# Side-chain substitutions in a minibinder for an HK97 gp10 family phage protein

The target is an HK97 gp10 family phage protein from Clostridioides.

Target sequence: MSMEWNGFSELQQKLENLEKKVSNEIVDKALDGGSEVLLNGQKETVSVLTGNLLQSLGTFDKKGSGANKKVNVGIAHNQNRAATYGYYQEYGTTKMAGTSWMRRAWNMKIGEASSKIKEVLKESLKR

Starting binder sequence: QYTRALERAFNLNGNGVRFSKTAVLIFFLVEDYVEENVDPEEREEEMERLMRRLMAEAEERRRRQ

Predicted structure:
Amino acid sequence: MSMEWNGFSELQQKLENLEKKVSNEIVDKALDGGSEVLLNGQKETVSVLTGNLLQSLGTFDKKGSGANKKVNVGIAHNQNRAATYGYYQEYGTTKMAGTSWMRRAWNMKIGEASSKIKEVLKESLKR
Amino acid sequence: QYTRALERAFNLNGNGVRFSKTAVLIFFLVEDYVEENVDPEEREEEMERLMRRLMAEAEERRRRQ
């Protein structure tokens, strides 16, 4: 007989409790911290390309509140020329090799970004 | 560590990456769980499995409200 698994239900209950316990302000702070780390990574990887891309980077489409808050990091779609150029630099064309600047920034920084998010949450929950 | 789980939770895409409250809280909980309860060689697979399941059920719960 396999052991009846109750651990998932306990994780679900902990999640529901955390969603109630974590204020919108804490979530905003955590997301801002994590997005800043990733944005800094993009600035590092894109800076070997052109100043136009570097100046076009930012956080955008900060939408929602509390549980539904999200933030995008990169080049806003309303920067059409920079977004198109950034796309070609990421993936390349027949005339140039792609640089994978977004993928490299992710690989370089996602660990630090997730650690920053966790740090903010732990401090706010007395951990 | 946990690269696949992080990619699923934070959804790398063409215009960047998205962070959400639900995803970060699930990552927080599941990381602590696997560090305490899962053998090191199994942690990445179990992390991805649990996060995927928790995120799917959290989304289902919100759709019902």

All structures here are computer models, and every binding outcome is a prediction drawn from them rather than a measurement.

1. The binder substitution L12R leaves predicted affinity essentially unchanged. Leu12, in the first strand, lies against target Arg103 and Trp106, whereas arginine finds no lasting partner. The leucine's contacts appear dispensable here, and the starting design remains the running best.

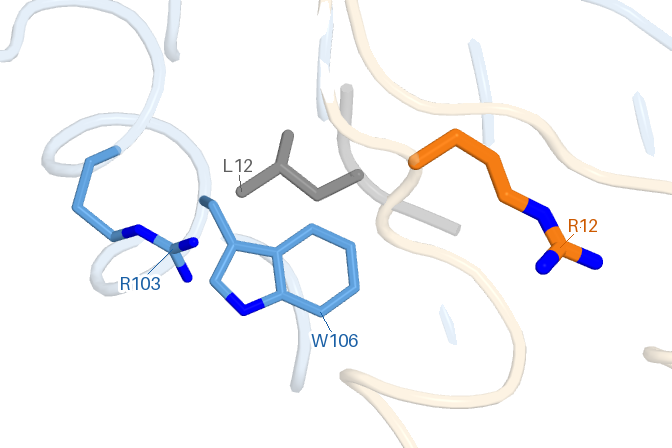
L12R beside target Arg103 and Trp106, with the old side chain in gray, the new one in orange and target residues in blue. The close-ups each come from a single predicted structure, whose polar contacts are dashed; the text counts only contacts that most of the models share.

2. With S20F and T22K together, predicted affinity holds about level. Both original residues only graze the target. Phe20, in the second strand, now meets target Asn68, and Lys22, in the second helix, forms a salt bridge with target Glu19. These gains may be offset by losses elsewhere, including the salt bridge from binder Glu7 to target Arg103. Neither substitution is kept.

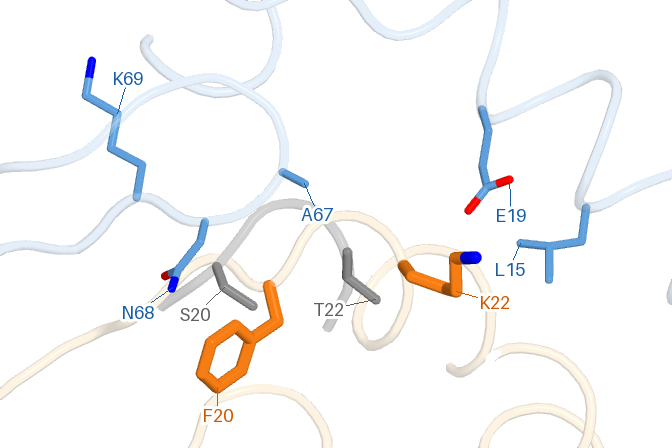
S20F and T22K with target Leu15, Glu19, Ala67, Asn68 and Lys69.

3. R18S and E57W are introduced, and predicted affinity increases. In the second strand, Arg18 sits near the like charge of target Lys70; serine removes that pairing and hydrogen-bonds to target Asn72. In the third helix, Glu57 touches target Phe8 and hydrogen-bonds to Gln12, while tryptophan lays its broad ring against Gln12 and Glu16. Reduced repulsion and added packing are both plausible causes, and the pair enters the running best.

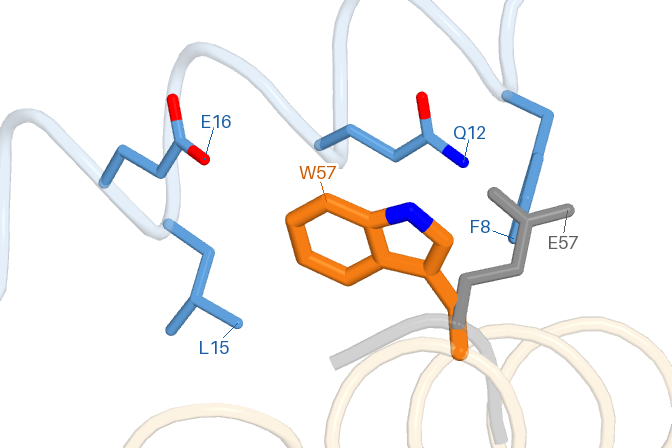
E57W with target Phe8, Gln12, Leu15 and Glu16.

4. Combining T22I with D32Q increases predicted affinity. Thr22 hydrogen-bonds to the backbone of target Ala67. Isoleucine bonds to that residue through its own backbone and adds packing against target Leu15, Glu19 and Ala67. Further along the second helix, Asp32 only brushes target Lys118, and glutamine has no stable contact. The contacts point toward Ile22, although the step does not isolate it. Both are carried forward.

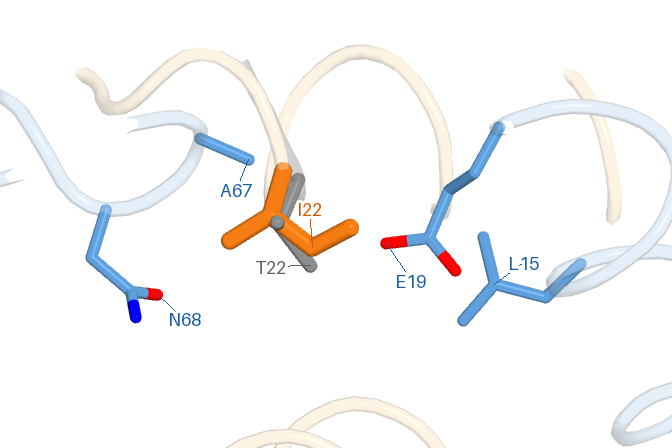
T22I with target Leu15, Glu19, Ala67 and Asn68.

5. On making Y33R and W57Y, predicted affinity decreases sharply. Arg33, in the second helix, retains tyrosine's contact with target Leu11 but brings a positive charge close to target Lys14. Tyr57 hydrogen-bonds to target Glu16 yet loses the Phe8 contact that tryptophan makes in the running best. Repulsion, the smaller ring or both could be responsible, and the pair is dropped.

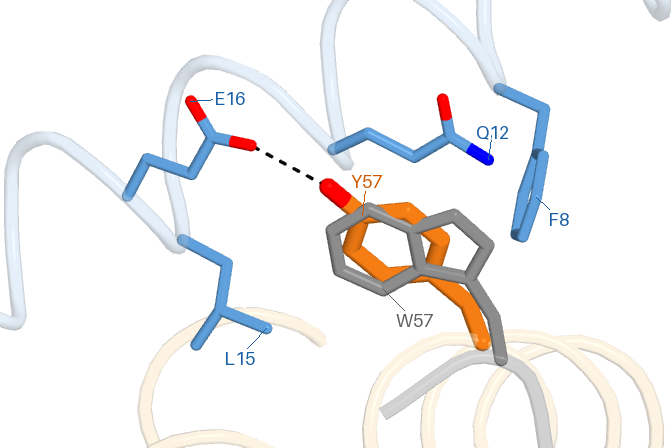
W57Y with target Phe8, Gln12, Leu15 and Glu16.

6. I22L alone produces a large decrease in predicted affinity. Leucine preserves the backbone hydrogen bond and the packing with target Ala67, but no longer reaches Leu15 or Glu19. Because the two residues are isomers, shape is the likely issue: isoleucine, branched next to the backbone, seems to fit this site better. Ile22 stays.

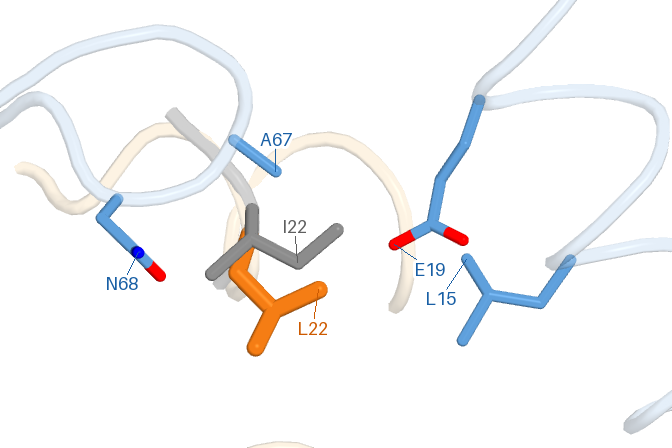
I22L with target Leu15, Glu19, Ala67 and Asn68.

7. When E7I is paired with L12T, predicted affinity decreases steeply. Glu7, in the first helix, forms a salt bridge with target Arg103 and rests against Trp106; isoleucine does neither. Thr12 gives up leucine's packing on target Met102 and Arg103 and only skims Trp106. Since step 1 tolerates the loss of Leu12, suspicion falls more on removing the glutamate, though neither substitution is tested alone. Both are discarded.

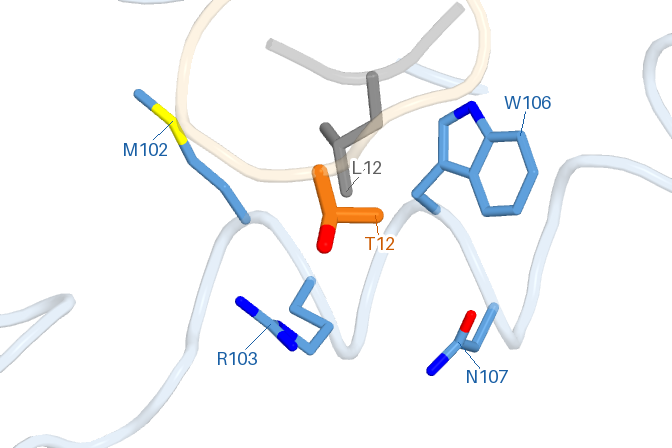
L12T with target Met102, Arg103, Trp106 and Asn107.

8. The substitutions L50K and L54K bring a large decrease in predicted affinity. In the running best, these third-helix leucines cover the target's first helix, Leu50 at Leu11 and Leu54 at Phe8, Gln12 and Leu15. The variant cannot be placed reliably on the target, so its contacts are unknown. Charged side chains would be expected to suit this mostly nonpolar patch poorly, and the leucines are retained.

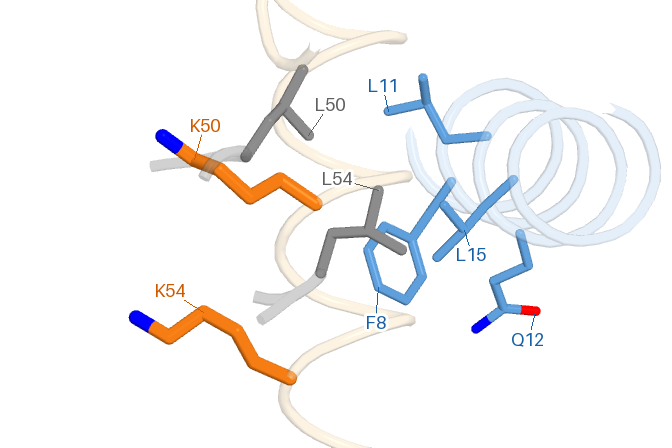
L50K and L54K, with the variant laid onto the earlier design's pose, beside target Phe8, Leu11, Gln12 and Leu15.

9. F10E with W57S decreases predicted affinity greatly. Phe10, in the loop after the first helix, lies on target Ile110 and Ile117 and has a backbone hydrogen bond with Trp106; glutamate merely touches Trp106. Ser57 offers a hydrogen bond to target Gln12 in place of tryptophan's wide coverage from Phe8 to Glu16. Either loss of aromatic surface could account for the result, and the running best stands.

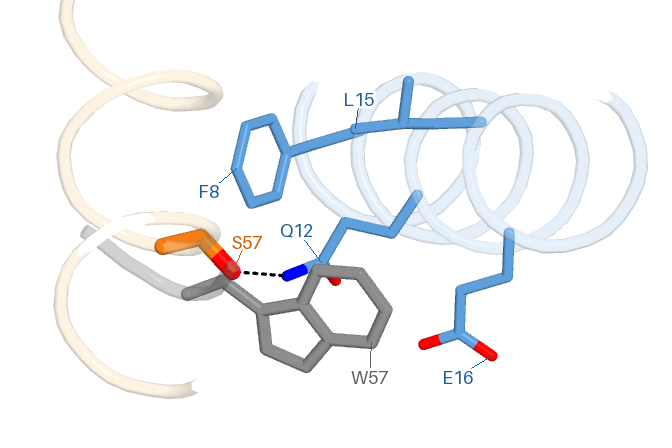
W57S with target Phe8, Gln12, Leu15 and Glu16.

10. After L25K, predicted affinity decreases sharply. Leu25, in the second helix, touches target Leu18, and lysine keeps that contact while also reaching Val27. The added contact evidently does not help, probably because placing a charge among hydrophobic residues costs it the company of water. Leucine is kept.

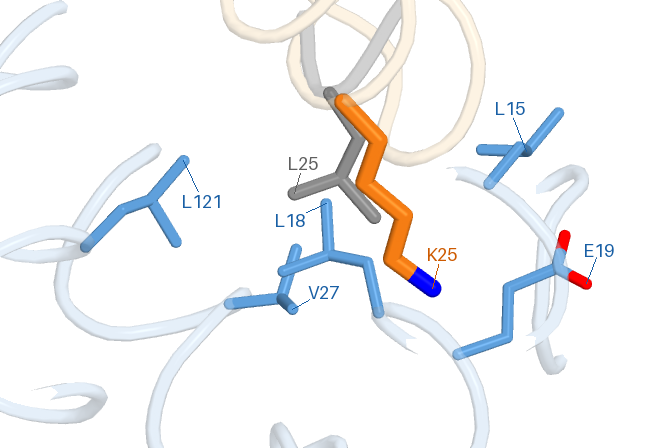
L25K with target Leu15, Leu18, Glu19, Val27 and Leu121.

11. F10W and I22Y together give a large decrease in predicted affinity. Trp10 still meets target Ile117 but loses Ile110 and the backbone hydrogen bond with Trp106. Tyr22 remains on target Ala67 and gains a hydrogen bond to Glu19, yet, like leucine in step 6, it misses Leu15. Extra bulk may fit poorly at either site, and neither substitution is adopted.

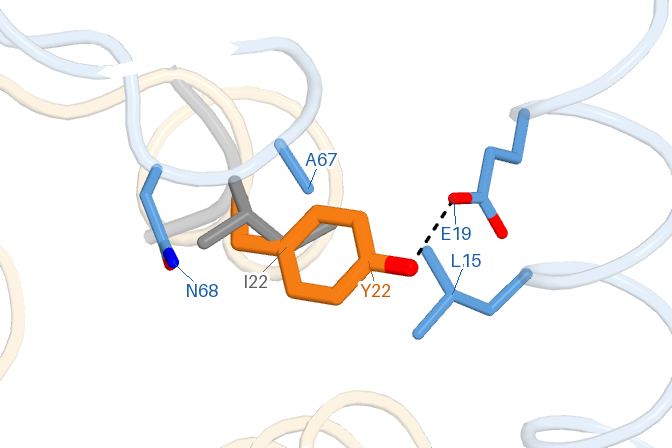
I22Y with target Leu15, Glu19, Ala67 and Asn68.

12. With K21L, predicted affinity increases. Lys21, at the start of the second helix, forms a salt bridge with target Asp28, but its chain runs past nonpolar Val27, Leu31 and Ala67. Leucine settles against target Val22, Val27 and Ala67 and keeps the backbone hydrogen bond to Lys69, though not the one to Ala67. A hydrophobic side chain apparently suits these surroundings well enough to outweigh the lost salt bridge. Leu21 joins the running best.

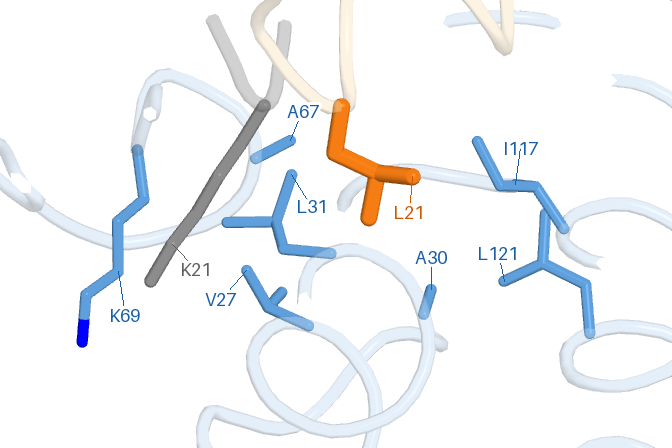
K21L with target Val27, Ala30, Leu31, Ala67, Lys69, Ile117 and Leu121.

13. L12A combined with L29A decreases predicted affinity. Ala12 loses leucine's packing on target Met102 and Arg103. In the second helix, Leu29 spans target Lys14, Leu15 and Leu18, whereas alanine reaches only Leu15. Given step 1, the gap at position 29 is the likelier cause, though the two are not separated. Both leucines remain.

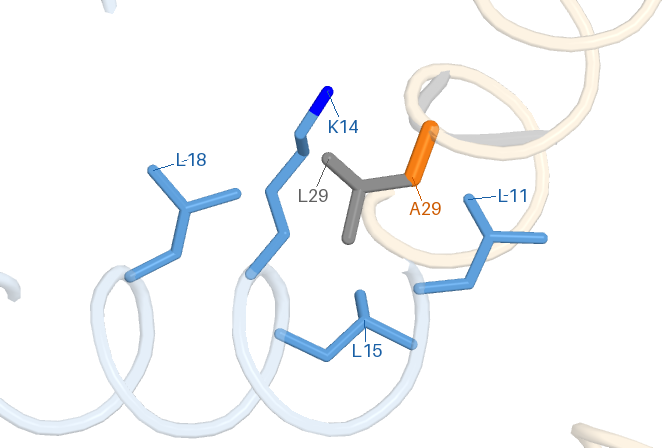
L29A with target Leu11, Lys14, Leu15 and Leu18.

14. F19Y makes no clear difference to predicted affinity. Phe19, in the second strand, nestles among target Leu31, Gly34, Leu38, Val71 and Ile117. Tyrosine keeps most of this packing and adds hydrogen bonds to Ser35 and the Leu31 backbone. These may only repay the cost of burying a hydroxyl group, and phenylalanine is retained.

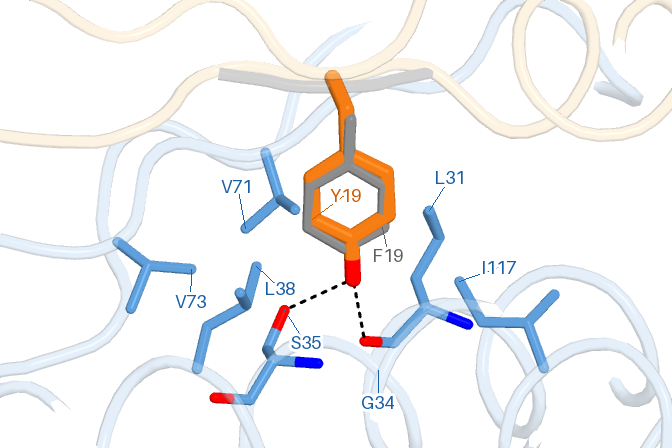
F19Y with target Leu31, Gly34, Ser35, Leu38, Val71, Val73 and Ile117.

15. For S18Y with L54H, predicted affinity decreases steeply. Tyr18 trades serine's hydrogen bond to target Asn72 for packing along Lys70, Val71 and Asn72. His54 keeps leucine's contact with target Phe8 but meets Trp5 instead of Gln12. Binder Phe10 also loses its hold on target Leu38 and Ile117. Bulk on the strand or polarity on the helix may disturb the wider fit, and the pair is set aside.

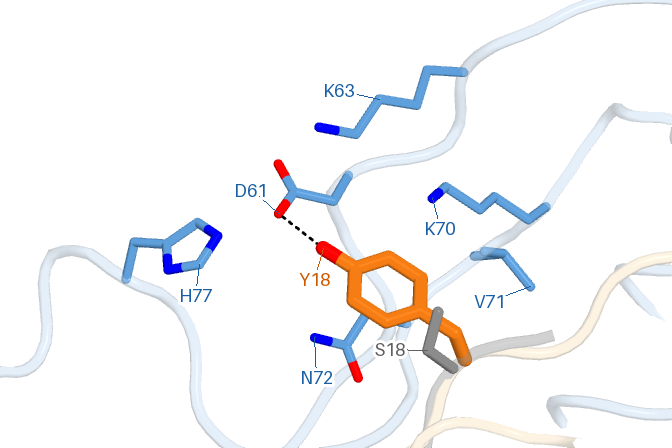
S18Y with target Asp61, Lys63, Lys70, Val71, Asn72 and His77.

16. V17I leaves predicted affinity about where it was. Val17, in the second strand, touches target Leu38 and Trp106 and pairs through its backbone with Val73. Isoleucine does the same and extends to Met102, so the site seems to have room for the extra carbon without rewarding it. Valine stays.

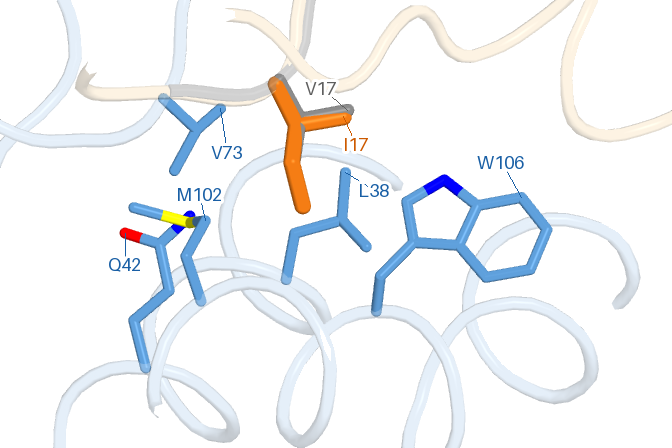
V17I with target Leu38, Gln42, Val73, Met102 and Trp106.

The best design overall comes from step 12 and carries R18S, K21L, T22I, D32Q and E57W. Its predicted affinity is far higher than that of the start, and its interface is modeled with confidence.

Final binder sequence: QYTRALERAFNLNGNGVSFSLIAVLIFFLVEQYVEENVDPEEREEEMERLMRRLMAWAEERRRRQ

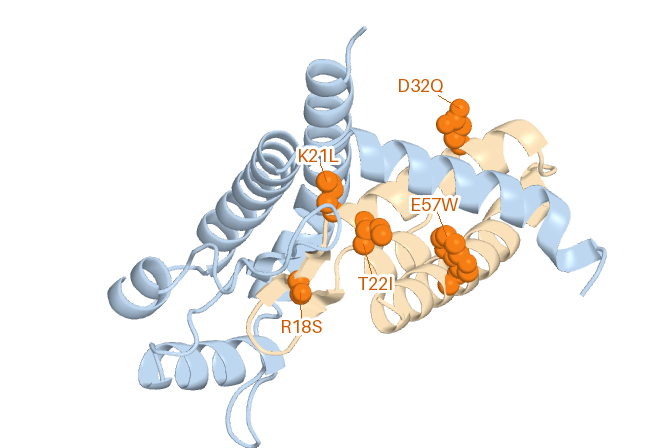
The final complex, with the target in pale blue, the binder in pale orange and the side chains that differ from the start as orange spheres.

The predictions favor a binder that covers two largely hydrophobic regions of this target. Along the target's first helix and the loops near it, they favor leucine at binder positions 21 and 25 and isoleucine at 22. Steps with paired substitutions also support Leu29, Tyr33, Leu50, Leu54 and Trp57. Around target Leu38, Ile110 and Ile117, the contacts come from aromatic rings at binder positions 10, 19 and 28, with phenylalanine preferred at 10 and tyrosine tolerated at 19.

Between these regions, the binder's second strand pairs with the target backbone at Val71 and Val73, with valine or isoleucine at position 17 and a small polar residue at 18. Binder Glu7, Glu31 and Arg61 supply charges complementary to target Arg103, Lys118 and the Glu16–Glu19 pair, respectively.

The models discourage charge within the hydrophobic patches, positive residues near target Lys14 or Lys70, and truncation of the large packing side chains. Even an isomer can be costly at position 22, and an extra hydrogen bond or salt bridge is no assurance of higher predicted affinity.